Tuning an antibody against a bacterial head-tail adaptor protein

The starting design is an antibody Fv whose heavy and light chains sit across strands and adjoining loops of its target, a bacterial head-tail adaptor protein. All structures and binding changes here are computed rather than measured, reflecting how each variant's predicted interface is rated.

Target: MPAFSGALDLLFADPNLAQEAWHRDSEGQFTRIRIIMRRNDDVTTFGAARLVSETLRFDVRVSELPAPRPDEQILLGEETFLIQGEPIRDRERLIWTIEAAPA

Starting design, numbered sequentially along each chain: VH: QVQLQESGPGLVKPSQTLSLSCTVSGGSISSGGNYWSWIRQYPGKGLEWIGYIFNSGRTKYNPSLKSRITISQHTSENQFSLKLNSVTVADTAVYYCARREYPPRPEDYREIWGQGTMVTVSS VL: QSVLTQPPSASGSPGQSVTISCTGTSSDVGEILFFSWYQHHPGKAPKLIISENRYRPSGVPDRFSGSKSGNTASLTVSGLQAEDEAEYYCSSESPSQPYVFGGGTKLTVL

Modelled complex:
Amino acid sequence: MPAFSGALDLLFADPNLAQEAWHRDSEGQFTRIRIIMRRNDDVTTFGAARLVSETLRFDVRVSELPAPRPDEQILLGEETFLIQGEPIRDRERLIWTIEAAPA
Amino acid sequence: QVQLQESGPGLVKPSQTLSLSCTVSGGSISSGGNYWSWIRQYPGKGLEWIGYIFNSGRTKYNPSLKSRITISQHTSENQFSLKLNSVTVADTAVYYCARREYPPRPEDYREIWGQGTMVTVSS
Amino acid sequence: QSVLTQPPSASGSPGQSVTISCTGTSSDVGEILFFSWYQHHPGKAPKLIISENRYRPSGVPDRFSGSKSGNTASLTVSGLQAEDEAEYYCSSESPSQPYVFGGGTKLTVL
Repeated sequence: MPAFSGALDLLFADPNLAQEAWHRDSEGQFTRIRIIMRRNDDVTTFGAARLVSETLRFDVRVSELPAPRPDEQILLGEETFLIQGEPIRDRERLIWTIEAAPA
Repeated sequence: QVQLQESGPGLVKPSQTLSLSCTVSGGSISSGGNYWSWIRQYPGKGLEWIGYIFNSGRTKYNPSLKSRITISQHTSENQFSLKLNSVTVADTAVYYCARREYPPRPEDYREIWGQGTMVTVSS
Repeated sequence: QSVLTQPPSASGSPGQSVTISCTGTSSDVGEILFFSWYQHHPGKAPKLIISENRYRPSGVPDRFSGSKSGNTASLTVSGLQAEDEAEYYCSSESPSQPYVFGGGTKLTVL
């Protein structure tokens, strides 16, 4: 197997696991990122469709997004979300876990 | 509340440098989260973004003008400025300064524009 | 010539609705992420009325609404009032293009 970073890159390249989004920093710069959604049992879900008001919890590679900060924007489809609280980096410094609420 | 006022010469000769200042009142140019912008409106035409300066001193310029633009902050005078080098008649426009507050929520956007100042480039 | 295309004029009667379109092509502006709308009365500075596609800044009446589909934005002004007579400009923001403005639409209230 490749090193952990190589295996991680394969996961984020998988279109069944990861999806495209945009991060916008506080100076208006956009970065295209790939995110892997985490399940969030605290979020109410109605049927097969999710409400726009759902809080997202997702992973993104540190290599794609070195310094995400609270209140920066995540664009997913036509919807805008705001990063809540400090992003959490894993012990290997390979992944950010981010929570974001609808704008 | 915060107000912006453009100042500078109304007439500039071709090949000279156009220098404009924007004076901020009712607030501080050092406030975080603000974009300090220059925009111009051609006679009888639409608007063109020139560039902005963020509180960190970082700038972003319109690519079509980038080689001729300098935008600077002057914190002690509570002003920011535009220098546009090597002007031609095509640079004749009303010049606006603006502040864009970039809050977390899109509905909390605040944008304040100056009243604009006419600049004519002519011999 | 603006890379964002707006109709040069629009009109409606008091109490009716008018929709103004704004379209960029992918070759000219790339993928547009945000549209904004400005209202401009003669002799005044432009006023931001729609931010980030659909949000109304504080103090903007709820009869103004915005939407986006791909590289096309729509501004709808419902319940037209005489004071709505103005020029309306769209602007766009994309990763490949800094802020771009449309050519403007003169809205006449009949």

Heavy Y52, F54, S56 and R58 surround target E27. Light L33, F34 and P95 cover a hydrophobic patch formed by target W22, F30 and L75. Light E52 and E93 form salt bridges with target R24, while light R54 and K68 pair with target E79 and E78. This design is the baseline, and mutations are kept only when a variant outscores the baseline and replaces it.

What happens when light E31Y puts a ring in place of an acid in CDR-L1? Predicted affinity falls. The glutamate only grazes target W22 and R32, and the variant cannot be placed reliably. A negative charge near that arginine may be useful.

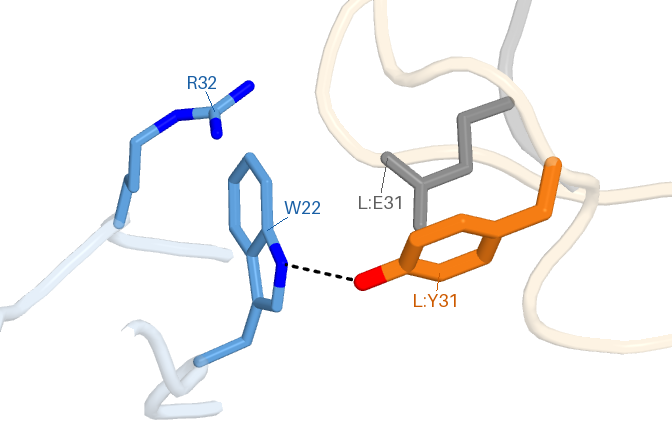
Light E31Y beside target W22 and R32, with the old side chain gray, the new one orange and the target's residues blue. Throughout, dashed lines are the polar contacts of just the one model drawn; the discussion ignores those that don't recur across predictions.

How do heavy R58K and light S94V fare together? They score below the baseline. In CDR-H2, the arginine forms a salt bridge with target E27, while the CDR-L3 serine brushes target F30. Lysine keeps the charge with less reach, but neither mutation can be singled out, and there is no dependable pose to inspect.

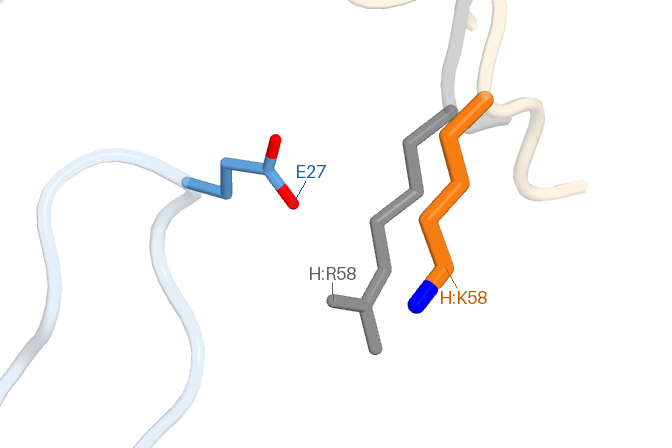
Heavy R58K near target E27, overlaid on the baseline's pose.

What about heavy R105M with light F34Y? The calculation disfavors the pair. The CDR-H3 arginine skims target L82, P102 and A103, and the CDR-L1 phenylalanine rests against target R24, F30 and L75. An added hydroxyl might suit that partly oily site poorly, though the pose is uncertain and either mutation could be responsible.

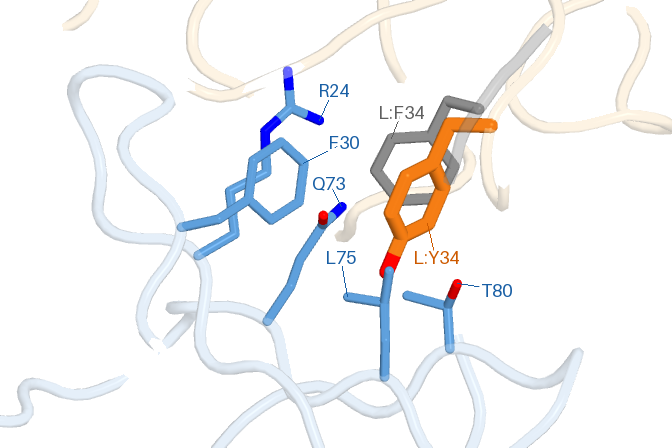
Light F34Y among target R24, F30 and L75, overlaid on the baseline's pose.

Where do heavy Y102R and light L33I take the design? Predicted affinity rises, and this variant becomes the baseline. The tyrosine hydrogen-bonds to target R24 and lies against R24 and S26, whereas the arginine puts a like charge near R24. The isoleucine keeps leucine's contacts with target W22 and F30 but drops L75. Heavy Y52 also loses its bond to the target E27 backbone, and heavy P106 eases off target A103. These contacts do not explain the gain.

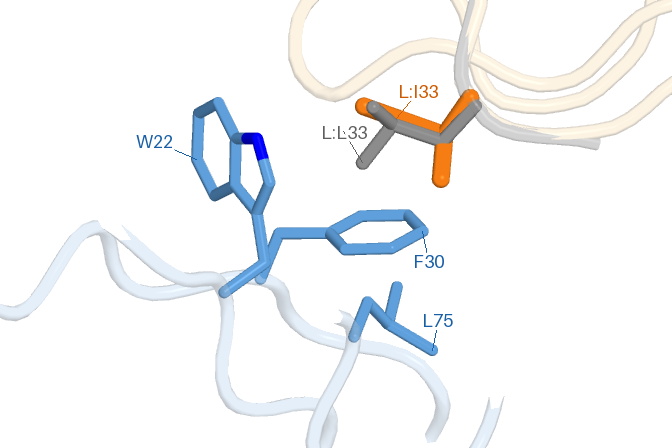
Light L33I with target W22, F30 and L75.

What follows from heavy F54Y and P106L? The variant scores lower and has no trustworthy pose. In the baseline, the phenylalanine lies against target E27, and the proline just reaches target Q73 and A103. Either the new hydroxyl or a looser CDR-H3 could account for the drop.

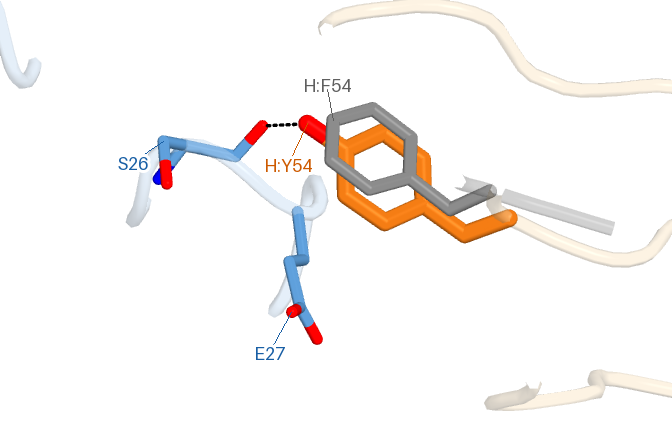
Heavy F54Y next to target S26 and E27.

How does light E31V compare? Predicted affinity falls sharply. In this baseline the glutamate forms a salt bridge with target R32, which valine cannot make. The new pose is unclear, but two uncharged replacements have now lost ground, suggesting that the charge matters.

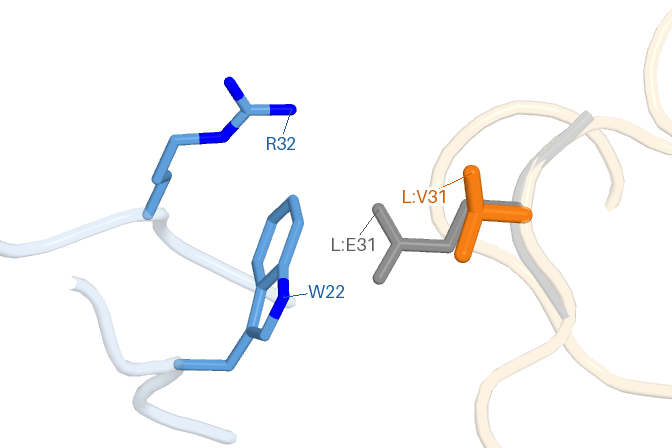
Light E31V with target W22 and R32.

What does light F34A do? The calculation strongly disfavors it and settles on no clear pose. Alanine leaves only a methyl group where a ring covered target R24, F30 and L75, probably too little to fill the site.

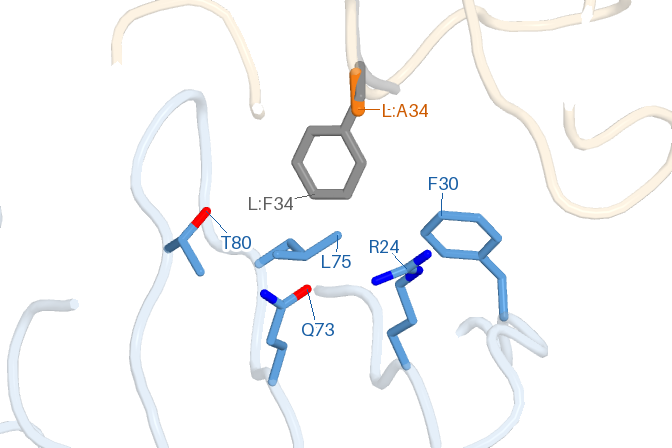
Light F34A near target R24, F30 and L75, laid onto the baseline's pose.

And heavy F54L with heavy K60R? This pair scores below the baseline. Leucine replaces the flat ring against target E27, and arginine replaces a lysine that hydrogen-bonds to target Q29. Both swaps keep the broad chemistry but alter shape; with the placement unresolved, the cause stays open.

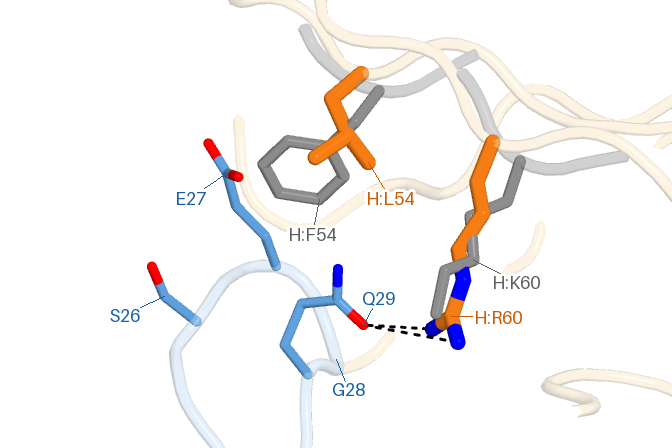
Heavy F54L and K60R along target S26, E27, G28 and Q29.

What comes of heavy F54K and R105A? Predicted affinity falls. The lysine keeps the packing on target E27, adds a salt bridge to it and hydrogen-bonds to the target S26 backbone. However, heavy S56 loses its bond to target E27, and alanine scarcely reaches target L82, where the arginine rested. The losses may outweigh the attractive new bonds.

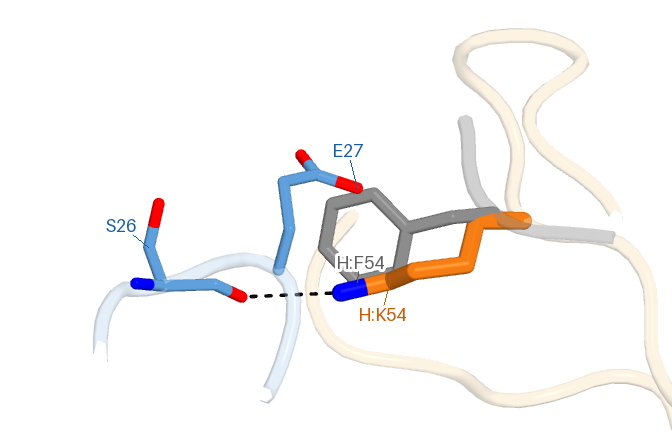
Heavy F54K beside target S26 and E27.

How are heavy Y35P and P104M received? They score far below the baseline, without a reliable pose. The CDR-H1 tyrosine leans on target E27 and bonds to the G28 backbone, while the CDR-H3 proline sits against target D71. Adding a proline to one loop and removing one from another could reshape both.

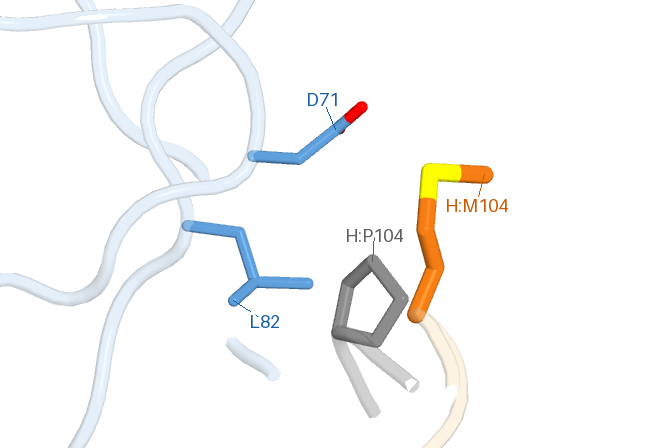
Heavy P104M with target D71 and L82.

What is the effect of light F34L and R54K? The calculation favors them, and both join the baseline. Leucine keeps only target F30 of the ring's three partners, and lysine preserves the salt bridge with target E79. Elsewhere, heavy P104 and Y109 gain hydrogen bonds to target Q73, and P104 settles against target L82. Light I33 leaves target W22 and F30, and light E52 loses its bond to target Q73. The pair may let the interface shift toward CDR-H3.

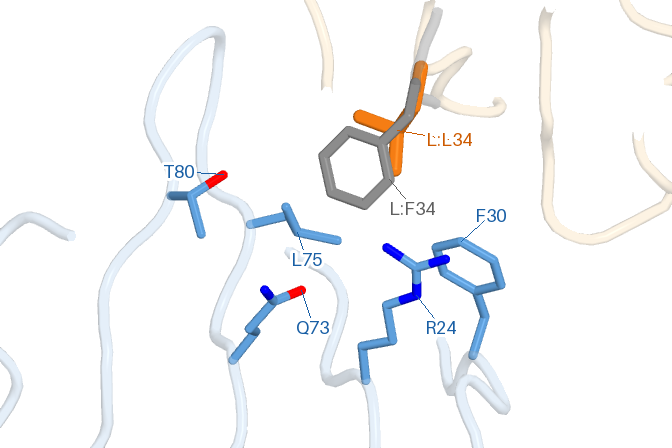
Light F34L among target R24, F30, Q73, L75 and T80.

What does heavy P106L do alone? Predicted affinity drops steeply. Leucine presses on target T80 and A103, which proline only brushed, but the newly gained contacts of heavy P104 and Y109 disappear, and heavy R102 approaches the like charge of target R24. Proline probably holds the loop in a shape that serves its neighbors.

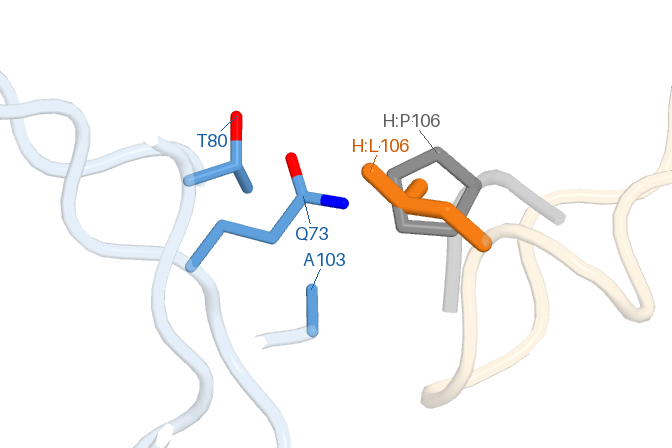
Heavy P106L near target Q73, T80 and A103.

Where does heavy F54N land? It scores far below the baseline. The small polar asparagine hardly meets target E27, where the ring packed, and heavy Y35 loses its bond to the target G28 backbone. The ring may help seat this target loop.

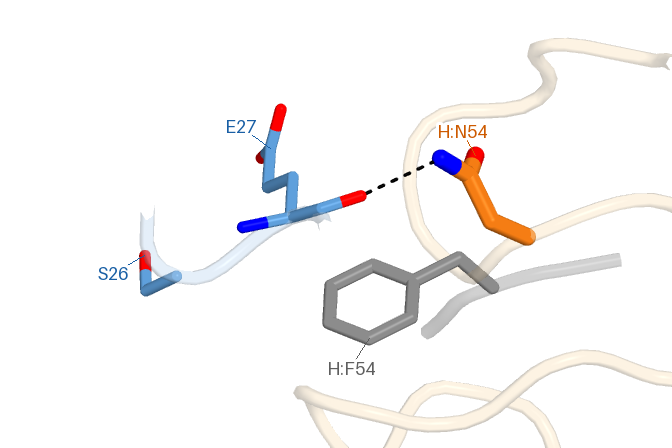
Heavy F54N with target S26 and E27.

What if light L34E introduces an acid? It is strongly disfavored, and its pose is uncertain. Target R24 is nearby as a possible partner, but the leucine lies against target F30, and burying a charge there is likely costly.

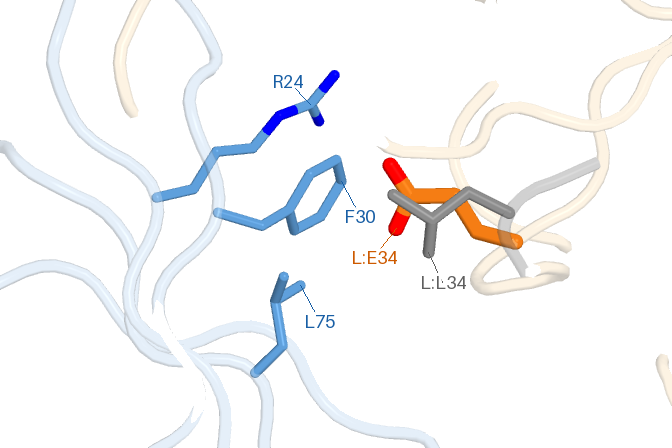
Light L34E near target R24, F30 and L75, overlaid on the baseline's pose.

How do heavy Y35L and R58I perform? Predicted affinity falls. The tyrosine bonds to the backbone of target E27 and G28, and the arginine bonds to target E27 and Q29, pairing with the charge of E27. Neither replacement keeps a steady contact, which suggests that this loop needs long side chains with polar tips.

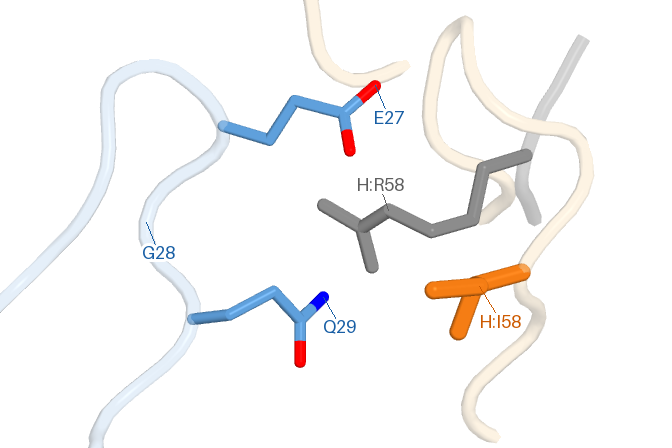
Heavy R58I beside target E27, G28 and Q29.

What about light G30I with light I32Y? The variant scores much lower and cannot be positioned with confidence. The glycine skims target W22 and R32, and the original isoleucine nestles against target W22, F30 and L75. Extra bulk at either position may crowd the patch.

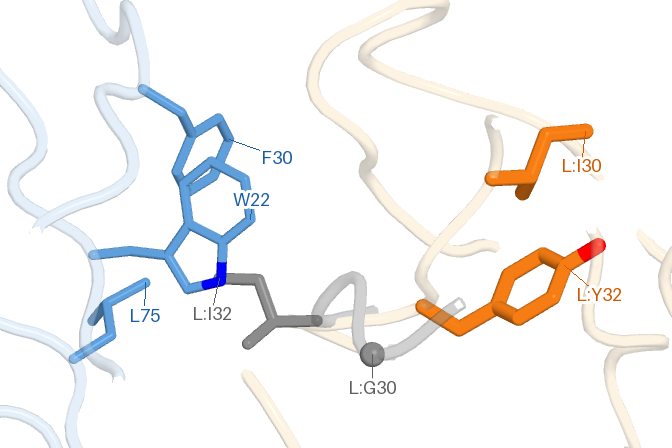
Light I32Y and G30I with target W22, F30 and L75.

What happens when heavy E107R reverses a charge in CDR-H3? Predicted affinity rises, and the mutation is kept. Neither side chain holds a steady contact with the target. Light E52 gains hydrogen bonds to target Q73 and T80, while light E93 stops resting on target F30. The effect seems indirect, perhaps through loop shape or overall charge.

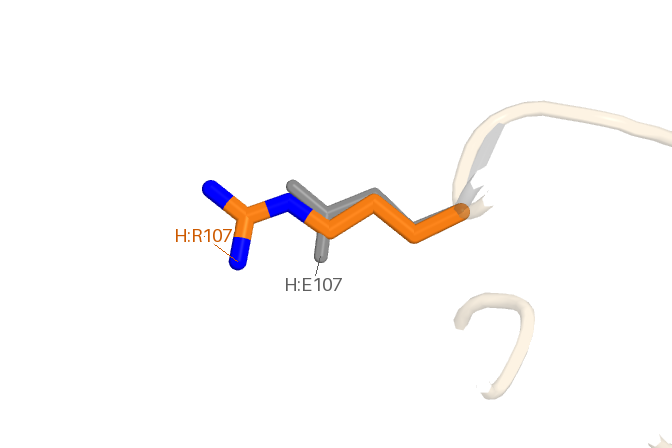
Heavy E107R, with no target residue close enough to draw.

That variant is the best overall. It carries heavy Y102R and E107R with light L33I, F34L and R54K, and it scores far above the start, with moderate confidence in its predicted interface.

Final design: VH: QVQLQESGPGLVKPSQTLSLSCTVSGGSISSGGNYWSWIRQYPGKGLEWIGYIFNSGRTKYNPSLKSRITISQHTSENQFSLKLNSVTVADTAVYYCARRERPPRPRDYREIWGQGTMVTVSS VL: QSVLTQPPSASGSPGQSVTISCTGTSSDVGEIILFSWYQHHPGKAPKLIISENKYRPSGVPDRFSGSKSGNTASLTVSGLQAEDEAEYYCSSESPSQPYVFGGGTKLTVL

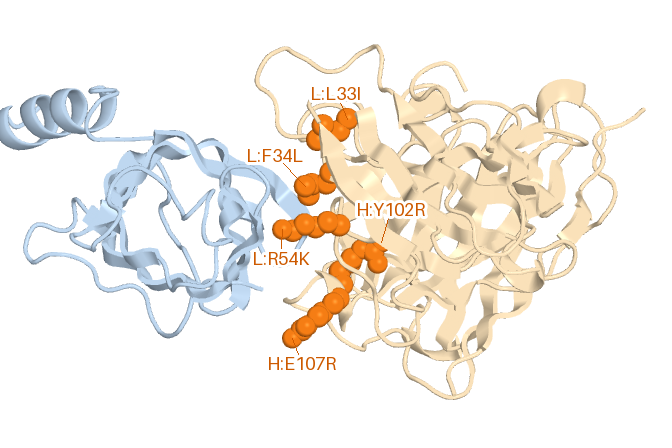
The final complex, with the target pale blue, the binder pale orange and side chains that differ from the start as orange spheres.

So what does this target want? Around target E27, the predictions favor a phenylalanine at heavy 54, hydrogen-bonding groups from heavy Y35 and S56, and the charge of heavy R58. Over target W22, F30 and L75, they favor moderately sized hydrophobic residues at light I32, L34 and P95. Opposite charges complete the fit, with light E52 and E93 facing target R24, light K54 facing target E79, and an acid kept at light 31. Heavy P104, R105, P106 and Y109 carry the contact around target Q73, T80 and L82, with arginine preferred over glutamate at heavy 107. The predictions argue against a tiny or acidic residue at light 34, asparagine at heavy 54, and trading the proline at heavy 106 for more local packing.